# Substitutions in a nanobody designed against a Brevibacillus helix-turn-helix transcriptional regulator

Target sequence: MTVKAKEYPTWELGGIIKKAEVIMYILSVIKADLPVTGMELVRHAKELNWSVSVTHVYKLLKSLEKHDPKKERFPILSSKWLDDGCRERLYYLLPLTGENFANHAISTMLERIDRVHQLIRSIERELSIDSSISPTPIPDSQELLSVRDLYRVCLLSHAQNGISIRDQIKIGAFGLHINKDHYRLQAEWLATNNYFASSTDSITSEGEGYLLDLKSQLIAQLPYAKLRIKDLKEYPTIYQRKRMVKSHP

Starting nanobody (VHH) sequence: EVQLLESGGGEVQPGGSLRLSCAASGFTFSDYHMSWYRQAPGKQREWVSFIDKAGRTAYAESVKGRFTISRDNAKNTLYLQMSSLRAEDTAVYYCAKLDFVEEGGIWRLLAGVWGQGTLVTVKP

Folding the sequences together gives this model.
Amino acid sequence: MTVKAKEYPTWELGGIIKKAEVIMYILSVIKADLPVTGMELVRHAKELNWSVSVTHVYKLLKSLEKHDPKKERFPILSSKWLDDGCRERLYYLLPLTGENFANHAISTMLERIDRVHQLIRSIERELSIDSSISPTPIPDSQELLSVRDLYRVCLLSHAQNGISIRDQIKIGAFGLHINKDHYRLQAEWLATNNYFASSTDSITSEGEGYLLDLKSQLIAQLPYAKLRIKDLKEYPTIYQRKRMVKSHP
Amino acid sequence: EVQLLESGGGEVQPGGSLRLSCAASGFTFSDYHMSWYRQAPGKQREWVSFIDKAGRTAYAESVKGRFTISRDNAKNTLYLQMSSLRAEDTAVYYCAKLDFVEEGGIWRLLAGVWGQGTLVTVKP
Repeated sequence: MTVKAKEYPTWELGGIIKKAEVIMYILSVIKADLPVTGMELVRHAKELNWSVSVTHVYKLLKSLEKHDPKKERFPILSSKWLDDGCRERLYYLLPLTGENFANHAISTMLERIDRVHQLIRSIERELSIDSSISPTPIPDSQELLSVRDLYRVCLLSHAQNGISIRDQIKIGAFGLHINKDHYRLQAEWLATNNYFASSTDSITSEGEGYLLDLKSQLIAQLPYAKLRIKDLKEYPTIYQRKRMVKSHP
Repeated sequence: EVQLLESGGGEVQPGGSLRLSCAASGFTFSDYHMSWYRQAPGKQREWVSFIDKAGRTAYAESVKGRFTISRDNAKNTLYLQMSSLRAEDTAVYYCAKLDFVEEGGIWRLLAGVWGQGTLVTVKP
């Protein structure tokens, strides 16, 4: 059965922090070392345990450089070519708009980090009642606290209690607002795999086994999620200390 | 309700001066970046000048040295002092409140609210 085309794309950490926001945050934190290439931004993201597409980074940079008259967007960046035969574009923040953007990006990331802390606490509260589930090592490529998995746990848990999909959507998932279309796609996927009976909005016997396994996976992910947001939060401080040591050896 | 009311437009000779005002209400004026835009007949609206909440300014190249943006946070008023006016400065001038908006996971600074505009005509 080929279900990949029907699966909703996963967003890590409950979808609270987008990959583009991590790149904008990095750019804002490292502003004293600008200009830089998009590849340097990708390397910084990897150091923070964020996997980002090189193509999407350059699309983001181009978008932030472009003034859009129809939307009255201000350019945040400018760029110049490295004139050494390599033909690399180097990007830098513009004086006023770029500085205001950097302050906004840093402040917004701190707010996003607080929301991820709230998500983690909600998961701990709702899933720690299964304290018999032991943490397990996770694969290096494991997505952390994906919206897909959070929705599936929420859906099957409520189905155990006879709560309809319509009513579940009103409740939310671990404090997150539920996107109705994406939640119904998870119900379809669970039904296709015989974990959920859509005619009665009820969990199946196979679904109960799947739910326990998925809860165990989420619990195992929590320490890694905590580390990732700790690294994001500490990044400006660590970066500044590295610059000070480099300047005063 | 956020409102921006421009005034001070009119007819002037080339080389003349005008001062535009924008009275703001319905928001905490001192917390926001502000801008002037203009739209000449048959053309797209274009950016003229920017002032951030700290009072720092930036200008389009076409108006540098001739226009001065300023703000009076006590009066909730934005100003544009225009001098050495040219025929190509003829346009409707708009005051704009700037907002950071998230679009597709991207933070953008853009004009969120506009005034109705004030007409400036520089005689040929």

The site on the regulator combined a loop bearing Glu72, Arg73 and Phe74 with helical surfaces around Glu21, Ser63 and Leu96 to Thr108. The nanobody engaged it through CDR3, with further contacts from CDR1, CDR2 and the framework. Residues are numbered sequentially along each chain, not by an antibody scheme, and all substitutions were in the binder. All structures and effects on binding were computed from a model's assessment of the interface, not measured.

1. L110R replaced CDR3 Leu110, which rested against target Arg73. The variant was a poorer predicted binder than the starting design, which remained the running best. No reliable pose was obtained, so repulsion between the two arginines was only a possible explanation.

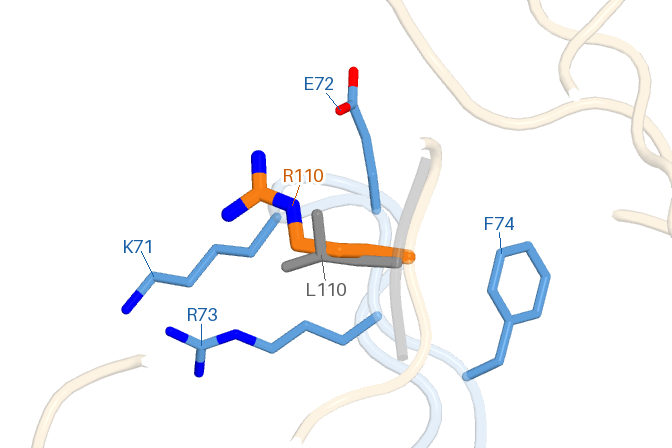
L110R near target Lys71 to Phe74, with the old side chain in gray, the new one in orange and target residues in blue. Here and below, any dashes link polar atoms that lie close in one sampled model; the text counts only contacts that most of the models share.

2. E103K reversed the charge of CDR3 Glu103, which formed a salt bridge with target Arg73. Predicted binding was essentially unchanged, and the substitution was not kept. Lys103 found no steady partner, while binder Arg108 lost its hydrogen bond to the target Ser63 backbone and binder Trp114 left target Glu72. These interactions appeared dispensable here.

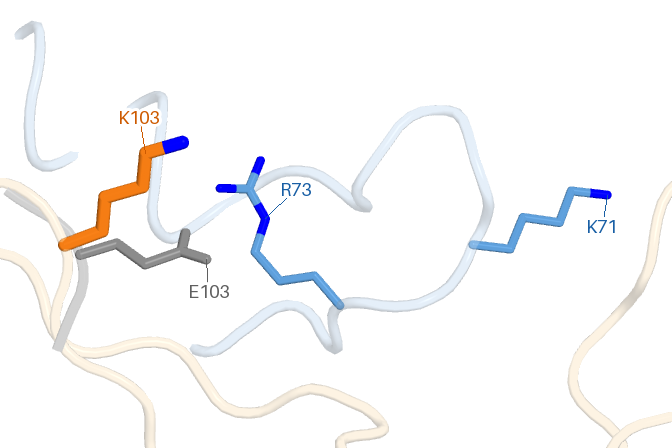
E103K with target Lys71 and Arg73.

3. R108V removed CDR3 Arg108, which hydrogen-bonded to the side chain and backbone of target Ser63 and lay against the like-charged target Arg73. The change was predicted to be neutral and was not retained. Val108 kept only the Arg73 contact; binder Ile106 reached target Ser63, and binder Trp107 lost its hydrogen bond to target Glu21. Relief of charge repulsion may have offset the lost bonds.

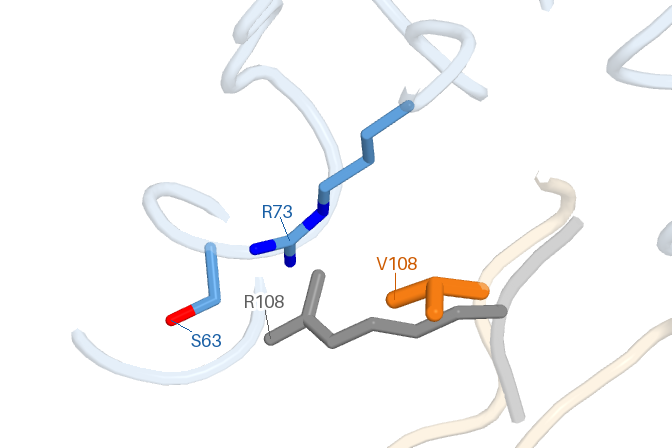
R108V with target Ser63 and Arg73.

4. F50Y added a hydroxyl to CDR2 Phe50, whose ring contacted target Phe74 and Leu96. Predicted binding stayed about the same, so Phe50 remained. Tyr50 preserved both contacts, touched target Thr97 and hydrogen-bonded to target Asn100. The new bond may only have repaid the cost of removing water from the hydroxyl.

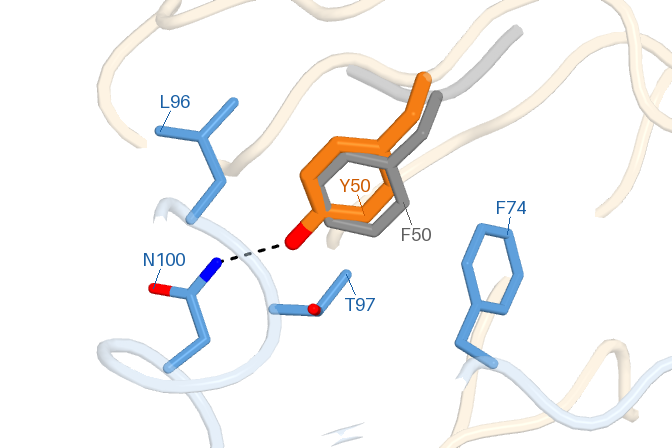
F50Y among target Phe74, Leu96, Thr97 and Asn100.

5. R108E put an acid in place of the arginine that bonded to target Ser63 and flanked target Arg73. This variant was expected to be a weaker binder and was dropped. It could not be placed confidently on the target, leaving unexplained why a charge complementary to Arg73 did not help.

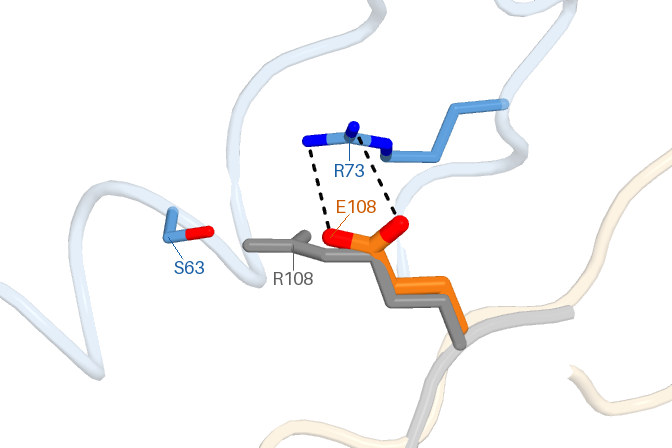
R108E with target Ser63 and Arg73.

6. T57I and R108Y together replaced CDR2 Thr57, which grazed target Leu96, and Arg108, the partner of target Ser63 and Arg73. Predicted binding improved, and the pair entered the running best. Ile57 still only grazed Leu96, Tyr108 packed against Ser63 and Arg73, and binder Arg56 gained a hydrogen bond to target Asn100. An uncharged ring plausibly suited the neighboring arginine, although this variant alone could not separate the two substitutions.

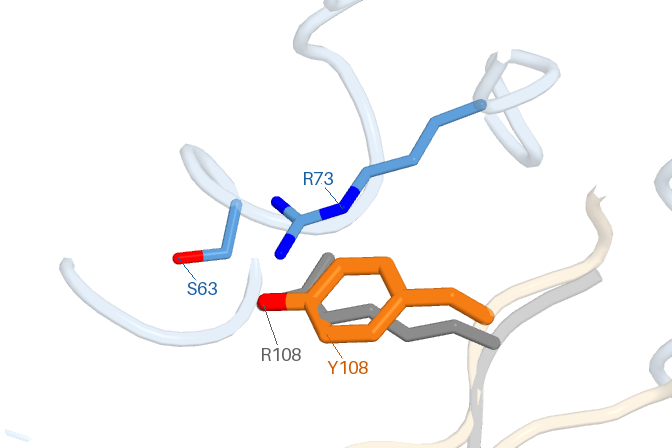
R108Y with target Ser63 and Arg73.

7. H33E and R56H altered CDR1 His33, which touched target Asn100, and CDR2 Arg56, which contacted target Leu96, formed a salt bridge with Glu99 and hydrogen-bonded to Asn100. The pair was predicted to be strongly deleterious and was discarded. No dependable pose emerged. Losing the salt bridge while adding negative charge near target Glu99 was a possible cause, but neither change was tested alone.

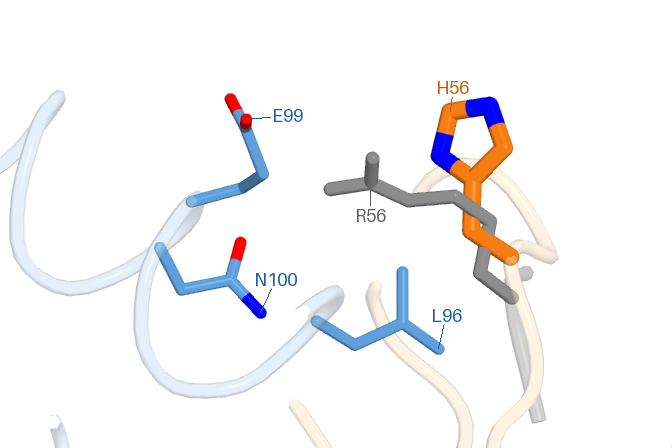
R56H with target Leu96, Glu99 and Asn100.

8. F50L and G105I changed Phe50, seated on target Phe74 and Leu96, and CDR3 Gly105, which lightly brushed target Ala20, Glu21 and Met24. Predicted binding was greatly reduced, and neither was kept. Leu50 retained both partners, and Ile105 skimmed target Lys18 and Ala20. Contacts shifted across CDR3: binder Ile106 exchanged target Leu64 for Met24, and binder Phe100 and Tyr108 lost target Asn100 and Ser63, respectively. Loss of the aromatic ring, of glycine's backbone freedom, or of both could have been responsible.

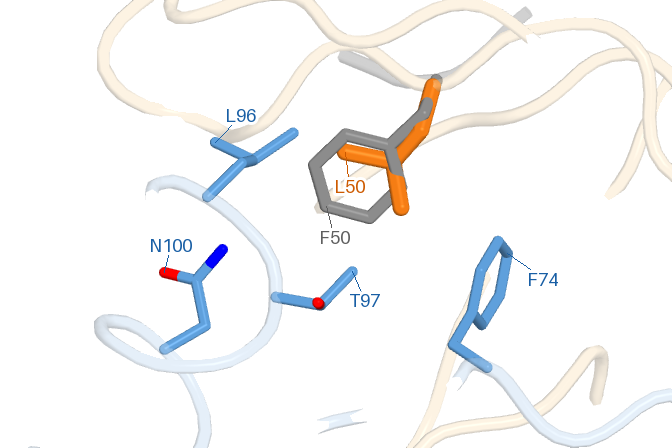
F50L among target Phe74, Leu96, Thr97 and Asn100.

9. Y108R restored arginine where Tyr108 lay against target Ser63 and Arg73. The result was a poorer predicted binder, so tyrosine stayed. Arg108 recovered its hydrogen bonds to Ser63 but again brought positive charge beside Arg73. In this background, the bonds apparently did not compensate for the repulsion or the lost ring.

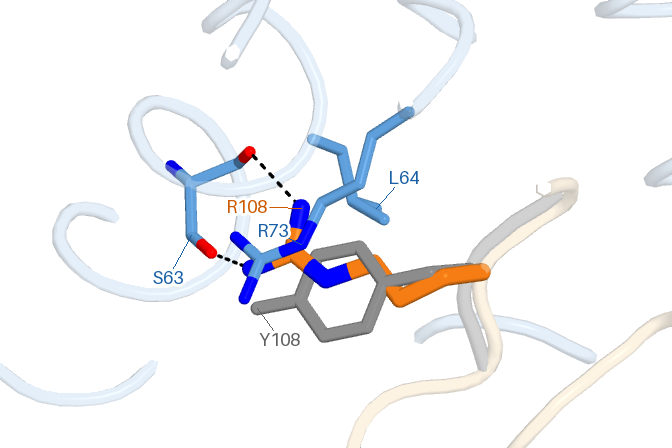
Y108R with target Ser63, Leu64 and Arg73.

10. L110R replaced the leucine touching target Arg73, now in a binder carrying Ile57 and Tyr108. It was predicted to be deleterious and was not adopted. Arg110 still lay against Arg73, so the contacts offered no clear cause.

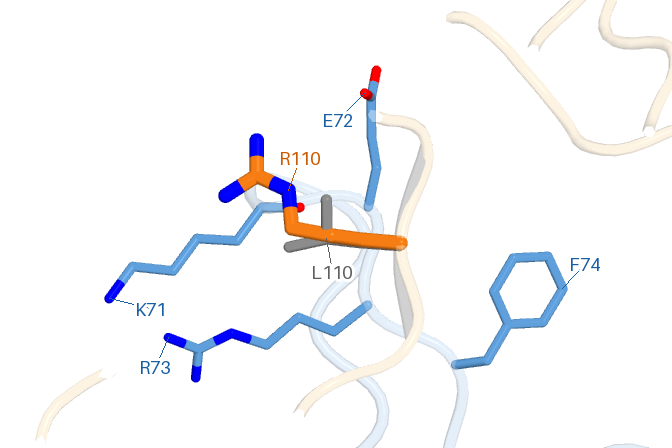
L110R beside target Lys71 to Phe74.

11. L98I exchanged CDR3 Leu98, which contacted target Phe74, for its isomer. The variant was expected to be a stronger binder and became the running best. Ile98 kept the Phe74 contact. Binder Asp52 gained a hydrogen bond to target Asn100 and binder Leu109 reached target Ile76, while binder Ile106 lost target Leu64. Branching nearer the backbone may have adjusted how the nanobody sat around Phe74.

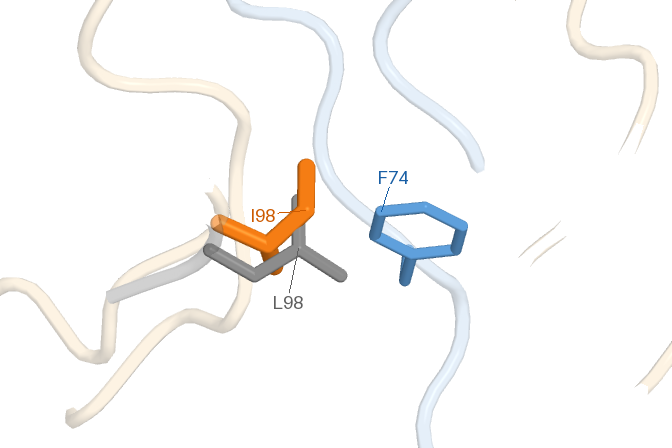
L98I with target Phe74.

12. L110R was next made in the Ile98 background, where Leu110 still rested on target Arg73. Predicted binding was about unchanged, and leucine was retained. Arg110 held the same contact, and binder Asp52 gained one with target Leu96. The cost of this arginine seemed to depend on the surrounding sequence.

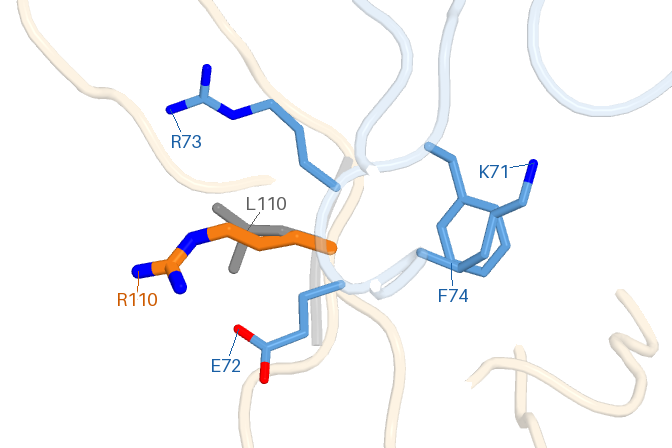
L110R beside target Lys71 to Phe74.

13. Y108R, also in the Ile98 background, replaced the tyrosine packed against target Ser63 and Arg73. It was predicted to be beneficial and was carried into the running best. Arg108 regained its bonds to Ser63 despite the nearby Arg73 charge. Binder His33 gained a hydrogen bond to target His104, and binder Glu102 a salt bridge with target Arg112, while losses included the bond from binder Arg56 to target Asn100. Only Ile98 distinguished this design from variant 9, suggesting that it allowed a fit in which arginine's hydrogen bonds outweighed the repulsion.

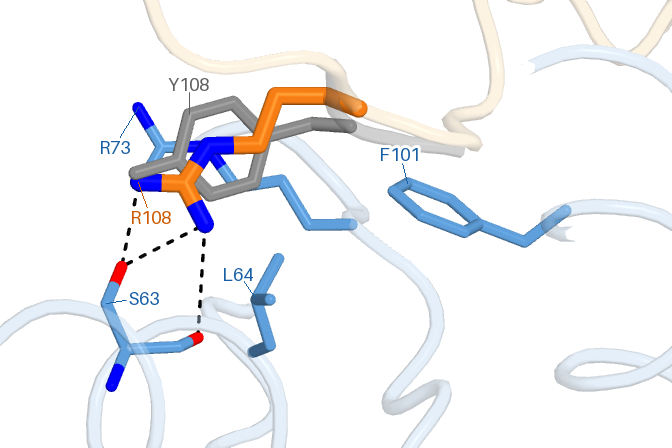
Y108R with target Ser63, Leu64, Arg73 and Phe101.

14. R56Y replaced Arg56, which lay along target Leu96 and paired with target Glu99. The variant was a far poorer predicted binder and was rejected. Its pose was too uncertain to interpret, but tyrosine cannot form the salt bridge, a likely reason that was also consistent with variant 7.

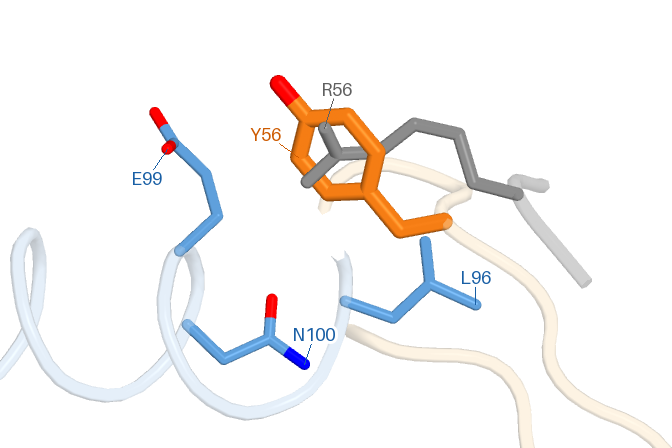
R56Y with target Leu96, Glu99 and Asn100.

15. R108K substituted lysine for the arginine bonded to target Ser63 and adjacent to target Arg73. Predicted binding was reduced, and arginine stayed. Lys108 remained close to Arg73 without bonding to Ser63, and binder Glu102 lost its salt bridges with target Lys18 and Arg112. Lysine probably bore the cost of the charge without the compensating hydrogen bonds.

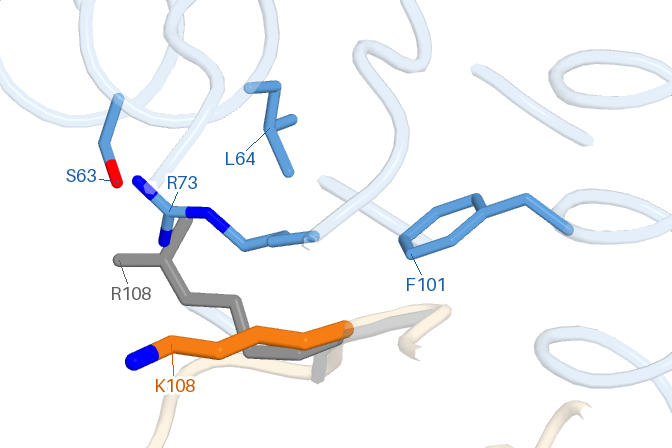
R108K with target Ser63, Leu64, Arg73 and Phe101.

16. F50W and A111K enlarged Phe50, which contacted target Phe74 and Leu96, and CDR3 Ala111, which shared a backbone hydrogen bond with target Glu72. The variant was expected to be a much weaker binder and was not kept. No trustworthy pose was found. The indole may have crowded the site, or lysine may have disturbed the backbone pairing; their effects were not separated.

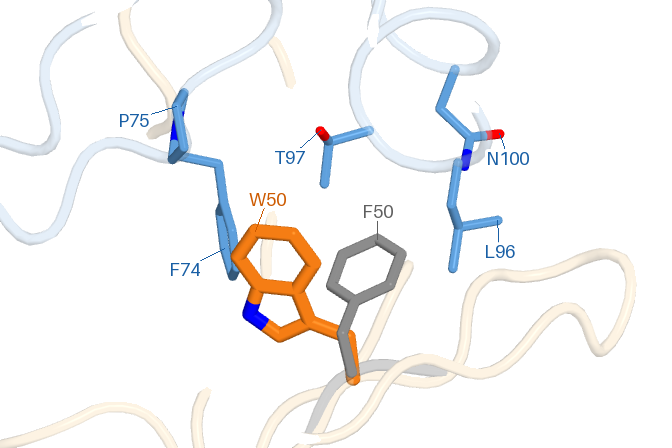
F50W laid onto the earlier design's pose, with target Phe74, Pro75, Leu96, Thr97 and Asn100.

Variant 13 was the best overall. It differed from the start only by T57I and L98I, yet was a far better predicted binder, with a confidently modelled interface.

Final sequence: EVQLLESGGGEVQPGGSLRLSCAASGFTFSDYHMSWYRQAPGKQREWVSFIDKAGRIAYAESVKGRFTISRDNAKNTLYLQMSSLRAEDTAVYYCAKIDFVEEGGIWRLLAGVWGQGTLVTVKP

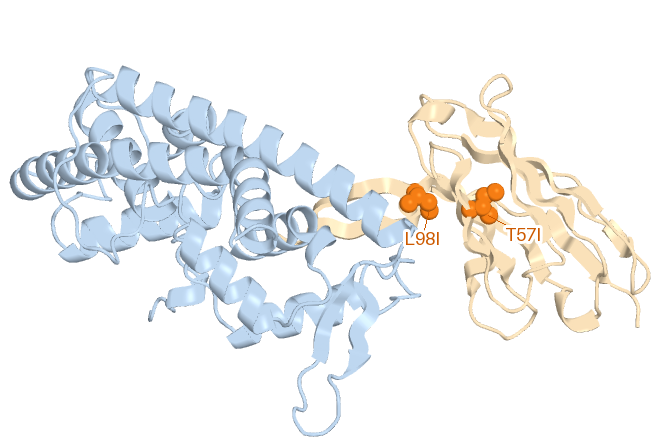
The final complex, with the target in pale blue, the binder in pale orange and side chains differing from the start as orange spheres.

The predictions favored a hydrophobic surround for target Phe74, supplied by binder Trp47, Phe50 and Ile98. Isoleucine was preferred to leucine at 98, and tyrosine was tolerated at 50. They also favored binder Arg56 against target Leu96 and Glu99; the separate contribution of the neighboring Ile57 was unresolved. Binder position 108, facing target Ser63 and Arg73, favored tyrosine alongside Leu98 but hydrogen-bonding arginine alongside Ile98. In the final model, binder Phe100, Ile106 and Trp107 covered the target helices, and the backbones of binder Leu109 and Ala111 paired with target Phe74 and Glu72, although none of these positions was varied alone.

The predictions disfavored tyrosine at binder position 56 and glutamate or lysine at 108, and arginine at 110 was neutral at best. They weighed heavily against the pairs H33E with R56H, F50L with G105I, and F50W with A111K.